# Substitutions in a minibinder against a MarR family regulator

The target is a DNA-binding transcriptional regulator of the MarR family.

Target sequence: MALEIHNMAGHLIRRLNQISASVFQERMKAQGLTMTSVQFAAMNAVRAHPGMDQARLAGMIAYDRATIGGVVDRLESKGLLTRRVCEQDRRARLVSLTEAGEALLDELIPVVRSFQEDILSGLSEAERAEFLRLAAKAADGGNHLSRAPLILEKKS

Starting binder: SKEEEKELKKAFKKLEKKFKKLKKTFVKAQEKGDSKEFGKAFEEFRITRTLVLKLGKKENSKFAKKIIKKAKKLAKKGNKKLKKIIKEEKKKKQ

Predicted starting complex, target first:
């Protein structure tokens, strides 16, 4: 018996998000870690932009500032990143990975890559490629509707 | 260099301390069935181990190779404990 909502975009996206979160958590637990996907994303962004403003980090990974503050706190408490006050703007918090954070991220990137396809395991290879293309197109087109829009750094 | 060797040695001593705490929390988890403290201790151990291995690889000396070997032995012991905890948690959910 199917409900009308079962084919609605919002419902399907929520189900996929729950699958993604569950896979990530289980695979990190197997690594002995409590790393969430947002913590992983934050580490990637910080490595790409060492010493960046914490507020800009939120936009780079499309998370709100309240969520990112807790993420940065958690990563700092684990010894994976450091935070310092900007001398020119004392409201700004600048973030960088520690040596341990760099090393852990290097180890985790191939692990995370290896289970991305598991999230979409119900699709064929061709279907996964098309799904990712369309999902990215939809996310980009709807970015202005988000309470935590993606705000990209300029490509070099 | 002497500075890099000193840093590696300091990191390894920290790893040994984390492993001792890991053993304590493992015994506690086995006795009480609550693995939350073990999980936190293992994460700290894992992160410290990763740092030791990176520093040892960068140093690439006879001293560093000895430290890496010791760190890998501790990692194997820690991983066995982690696998046992995970297996026991799966049994409780069934």

All structures and binding changes described here are computational predictions rather than experimental observations.

## Thr50Ala/Leu53Arg/Leu82Asn

The first candidate, Thr50Ala/Leu53Arg/Leu82Asn, comes out ahead of the starting binder in the prediction. On the binder's second helix, Thr50 lies against target Ala103, Leu104 and Glu107 and hydrogen-bonds to the glutamate. Alanine keeps only the contacts with Ala103 and Leu104. One turn along, Arg53 forms a salt bridge with Glu107, whereas leucine had no lasting contact. On the third helix, Asn82 gives up most of leucine's contact with target Gly32.

A small nonpolar group facing nonpolar residues and a positive charge facing an acid both make chemical sense, but their contributions cannot be separated here. This candidate becomes the reference, the design on which further substitutions are made.

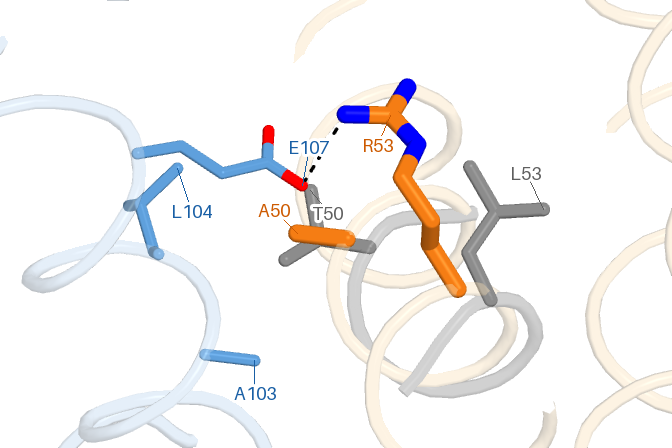
Thr50Ala and Leu53Arg beside target Ala103, Leu104 and Glu107, with old side chains in gray, new ones in orange and target residues in blue. Here and below, any dashes link polar atoms that lie close in one sampled model; a bond that most other predictions lack is treated as absent in the text.

## Glu7Leu/Ala50Thr/Arg53Ile

Glu7Leu/Ala50Thr/Arg53Ile is predicted to destabilize the complex greatly. Leu7, on the binder's first helix, removes a negative charge near target Glu99 but makes little contact itself. Thr50 recovers its hydrogen bond to target Glu107, while Ile53 loses touch with the target and binder Arg49 takes over the salt bridge. Restoring a hydrogen bond and relieving a repulsion evidently do not guarantee a gain. The reference is kept.

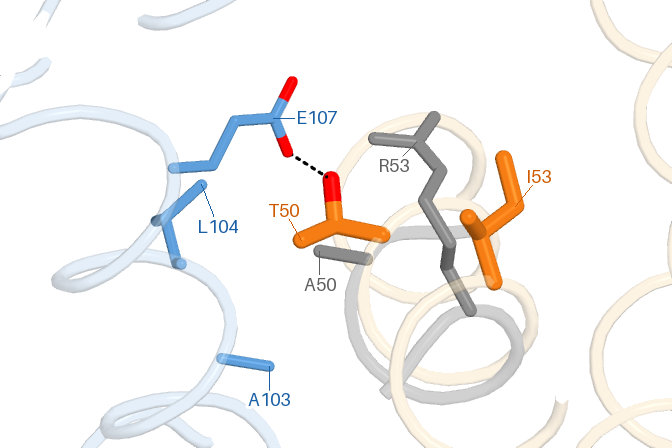
Ala50Thr and Arg53Ile near target Ala103, Leu104 and Glu107.

## Ile47Leu

With Ile47Leu, the candidate falls far behind in the prediction. Ile47, on the binder's second helix, rests against Leu80 in a target loop. With leucine there, the model cannot place the binder reliably, so the new contacts are unknown. The two side chains are equal in size and similarly hydrophobic but branch at different carbons, which suggests that this site is sensitive to shape. Isoleucine stays.

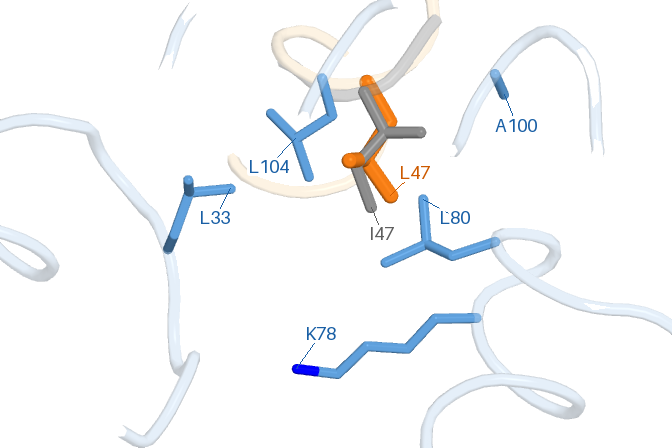
Ile47Leu among target Leu33, Lys78, Leu80, Ala100 and Leu104.

## Lys54Trp

Lys54Trp is predicted to stabilize the complex. In the reference, Lys54 on the binder's second helix touches target Ala103 and forms a salt bridge with Asp106. Tryptophan spreads across target Glu99, Glu102 and Ala103 and hydrogen-bonds to Asp106. Its broad ring can cover the nonpolar parts of these residues while its NH serves as a donor, which probably outweighs the lost charge pair. This candidate becomes the reference.

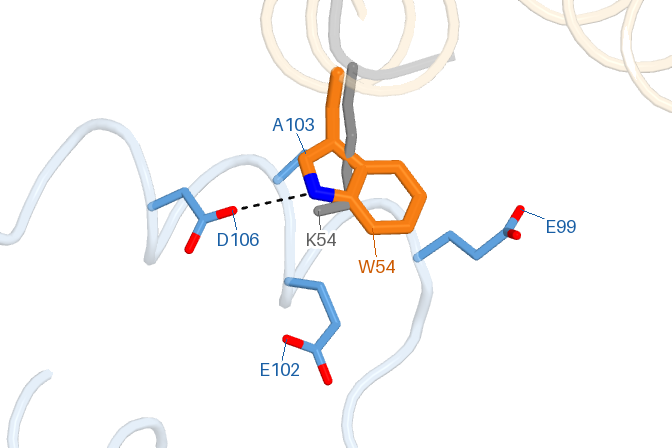
Lys54Trp beside target Glu99, Glu102, Ala103 and Asp106.

## Glu31Lys/Lys72Glu/Lys76Ala

Glu31Lys/Lys72Glu/Lys76Ala leaves predicted binding essentially unchanged. Binder position 31 is on the first helix, and 72 and 76 are on the third. None makes lasting contact with the target before or after, which probably explains why even charge reversals are tolerated. The substitutions are not carried forward.

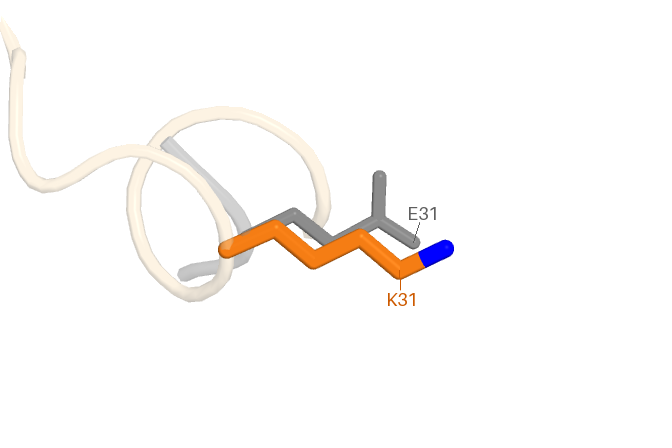
Glu31Lys on the binder, with no target residue close enough to be drawn.

## Leu51Tyr/Ile86Leu/Lys92Ala

The prediction puts Leu51Tyr/Ile86Leu/Lys92Ala about level with the reference. On the binder's second helix, Tyr51 preserves leucine's contacts with target Glu99 and Ala100 and adds a hydrogen bond to Glu99, but neighboring Trp54 loses contact with target Glu102. On the third helix, Leu86 settles against target Lys29, which isoleucine only grazes, and position 92 remains out of contact. The small gains and losses may cancel, and the reference stands.

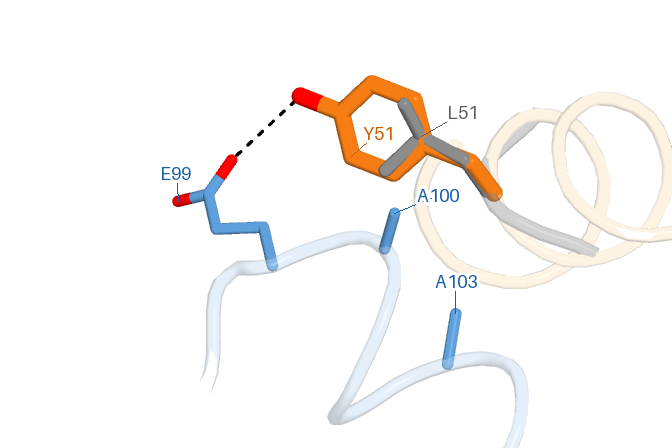
Leu51Tyr near target Glu99, Ala100 and Ala103.

## Arg46Val/Trp54Ser/Ile86Leu

Arg46Val/Trp54Ser/Ile86Leu also makes little difference to predicted stability. Arg46, on the binder's second helix, hydrogen-bonds to target Gln31, including its backbone, touches Leu33 and forms a salt bridge with Glu107. Valine retains only the Leu33 contact. Ser54 keeps only the contact with target Ala103, while Leu86 again meets target Lys29, and binder Lys93 comes near that like charge.

The contacts do not explain why so much can be lost at so little cost. They do show that neither Arg46 nor Trp54 is indispensable in this combination. The reference retains both.

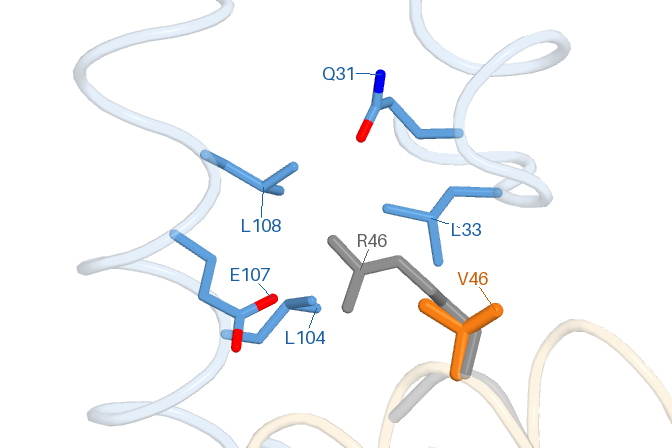
Arg46Val among target Gln31, Leu33, Leu104, Glu107 and Leu108.

## Phe42Ser/Ile47Val/Ala50Tyr

A large destabilization is predicted for Phe42Ser/Ile47Val/Ala50Tyr, and the binder's position becomes uncertain. In the reference, these second-helix residues meet target Gly32, Leu80 and the Ala103/Leu104 pair, respectively. Serine and valine remove nonpolar surface, while tyrosine puts a large ring where a methyl group sat. Either lost packing or crowding could be responsible, and the candidate is dropped.

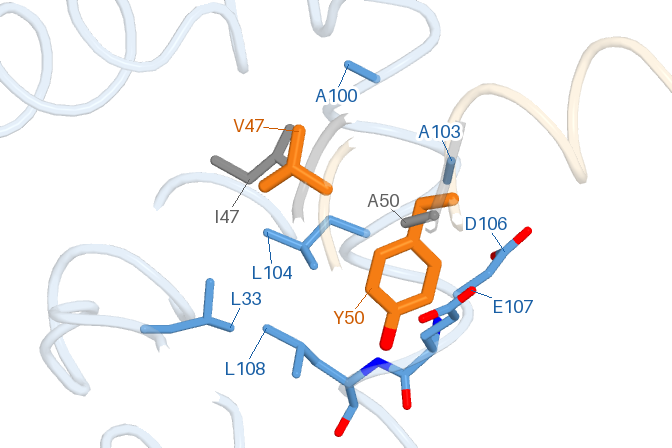
Ala50Tyr and Ile47Val laid onto the reference pose, near target Leu33, Ala100, Ala103, Leu104 and Glu107.

## Ile47Tyr

Ile47Tyr comes out far behind in the prediction, again without a dependable binding position. A long aromatic side chain with a polar tip may not fit where isoleucine meets target Leu80. Since the much more conservative leucine also fares badly, the likely requirement is a particular shape as well as hydrophobicity. The reference is unchanged.

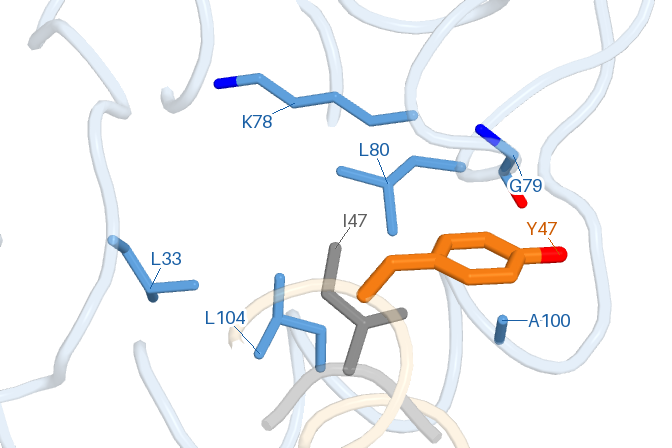
Ile47Tyr laid onto the reference pose, among target Leu33, Lys78, Leu80, Ala100 and Leu104.

## Arg46Ile/Leu51Asp/Leu55Ile

The model predicts that Arg46Ile/Leu51Asp/Leu55Ile strongly destabilizes the complex. Binder Ile46 only brushes target Gln31 and Leu33, and binder Arg49 picks up a salt bridge with target Glu107. Asp51 replaces leucine's packing against target Glu99 and Ala100 with a negative charge near Glu99. Binder position 55 makes only marginal contact either way, and Trp54 loses its hydrogen bond to target Asp106.

Because an earlier candidate tolerates losing Arg46, Asp51 is the more likely culprit, although it is not tested alone. None of these substitutions is kept.

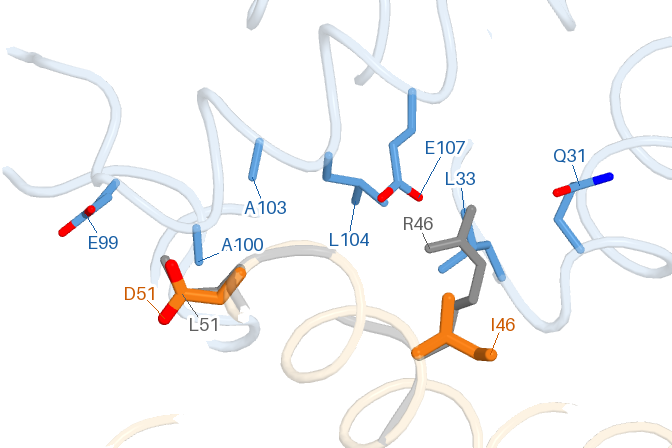
Arg46Ile and Leu51Asp near target Gln31, Leu33, Glu99, Ala100 and Glu107.

## Leu51Val

Leu51Val alone puts the candidate far behind in the prediction. Valine still touches target Ala100 but no longer reaches Glu99, and an added contact between binder Glu43 and target Thr34 does not compensate. Leucine and tyrosine both span Glu99 and Ala100, whereas valine and aspartate do not, so reach appears to matter. Valine's lower helix propensity may add to the cost. Leucine stays.

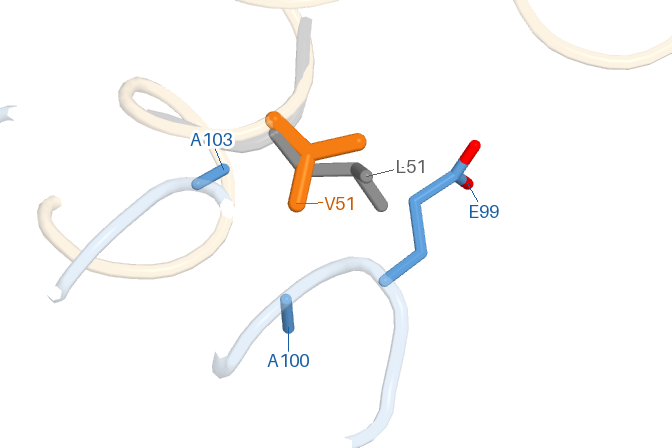
Leu51Val beside target Glu99, Ala100 and Ala103.

## Ala50Arg/Trp54Arg/Ile86Tyr

Ala50Arg/Trp54Arg/Ile86Tyr is predicted to be much less stable in complex, and no reliable arrangement emerges. Two arginines might seem suited to the target's acidic helix, but binder position 50 faces nonpolar Ala103 and Leu104, and Arg54 replaces the ring that covers Glu99, Glu102 and Ala103. Tyr86 adds bulk near target Lys29. Crowding at position 50 would fit both this result and the Ala50Tyr candidate, though neither isolates it. The reference is retained.

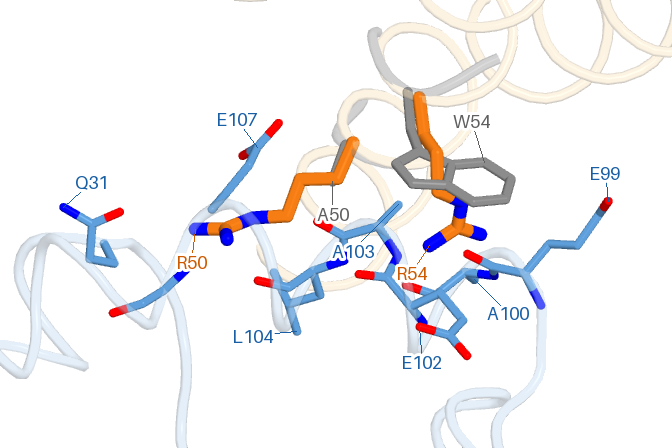
Trp54Arg and Ala50Arg laid onto the reference pose, near target Glu99, Glu102, Ala103, Leu104 and Glu107.

## Ile86Leu

On its own, Ile86Leu has no appreciable effect on predicted binding. Leucine makes fuller contact with target Lys29, but binder Lys93 also comes near that positive charge, perhaps offsetting the gain. This makes it less likely that Leu86 conceals a large penalty in the earlier combinations. It is not adopted.

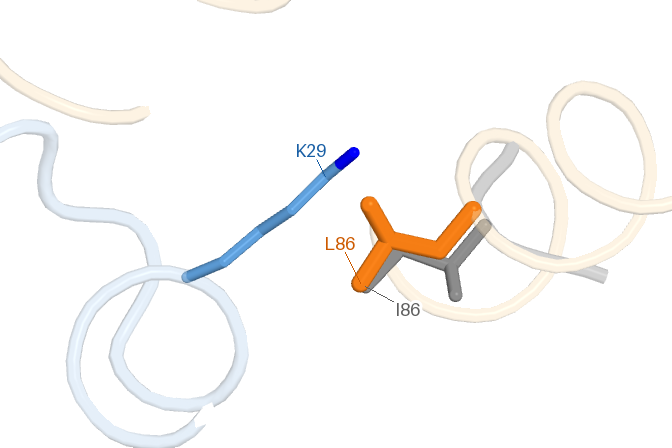
Ile86Leu beside target Lys29.

## Arg53Phe

Arg53Phe comes out roughly even in the prediction. Phenylalanine gives up the salt bridge and only skims target Glu107, while binder Glu43 gains contact with target Thr34. The bridge therefore seems dispensable, perhaps because binder Arg46 also pairs with Glu107 in the reference. By inference, the first candidate's gain may owe more to Ala50 or Asn82. Arginine remains.

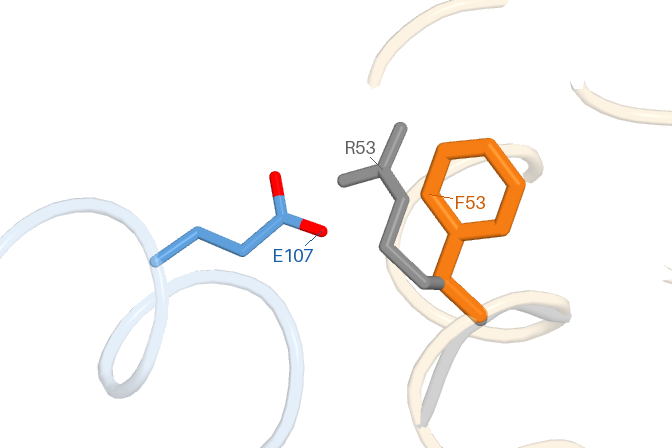
Arg53Phe beside target Glu107.

## Glu89Trp

Glu89Trp is predicted to destabilize the complex severely. Glu89, on the binder's third helix, forms a salt bridge with target Lys29, whereas tryptophan finds no lasting contact. Elsewhere, binder Glu43 gains contact with target Thr34, and binder Glu7 is no longer close to target Glu99. The lost charge pair is the likeliest cause: unlike at position 54, the ring gains nothing in exchange. The reference is kept.

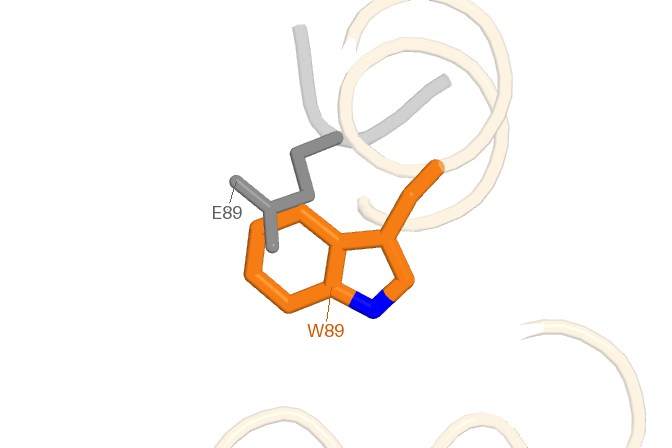
Glu89Trp with the old binder laid onto the new pose and no target residue close enough to be drawn.

## The resulting design

The best design carries Thr50Ala/Leu53Arg/Lys54Trp/Leu82Asn. It comes out far ahead of the starting binder in the prediction, and its interface is modelled with confidence.

Final binder: SKEEEKELKKAFKKLEKKFKKLKKTFVKAQEKGDSKEFGKAFEEFRITRALVRWLGKKENSKFAKKIIKKAKKLAKKGNKKNKKIIKEEKKKKQ

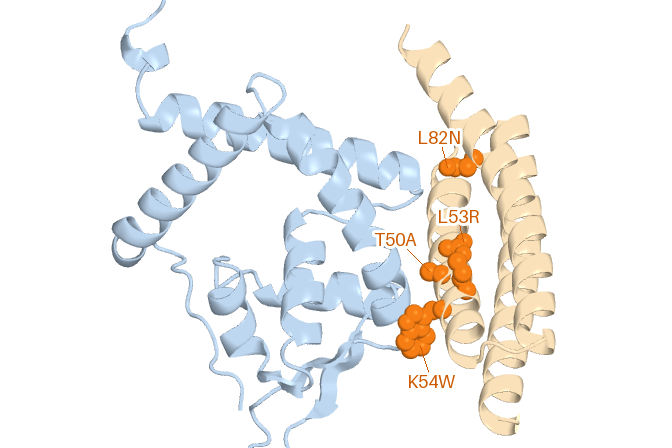
The whole final complex, with the target pale blue, the binder pale orange and side chains that differ from the start shown as orange spheres.

## What this target wants from a binder

The predictions favor a closely fitted nonpolar center on the binder's second helix. Position 47 calls for isoleucine against target Leu80. Position 51 needs enough reach to cover target Glu99 and Ala100, as leucine or tyrosine does. Position 50 appears best kept small against target Ala103 and Leu104. At 54, tryptophan improves on lysine, although serine is tolerated in one combination.

Around this center, the predictions favor an acid at binder position 89 to pair with target Lys29. Binder Phe42 meets target Gly32, and binder Glu43 bonds to target Thr34 and Lys78, but neither is tested alone. The binder's Arg46 and Arg53 complement target Glu107, yet each can be replaced in at least one candidate without a predicted loss.

The changes to avoid are reshaping position 47, shortening 51 and removing the acid at 89. Bulk at 50 and a negative charge at 51 also look unfavorable, though that evidence comes only from combined substitutions.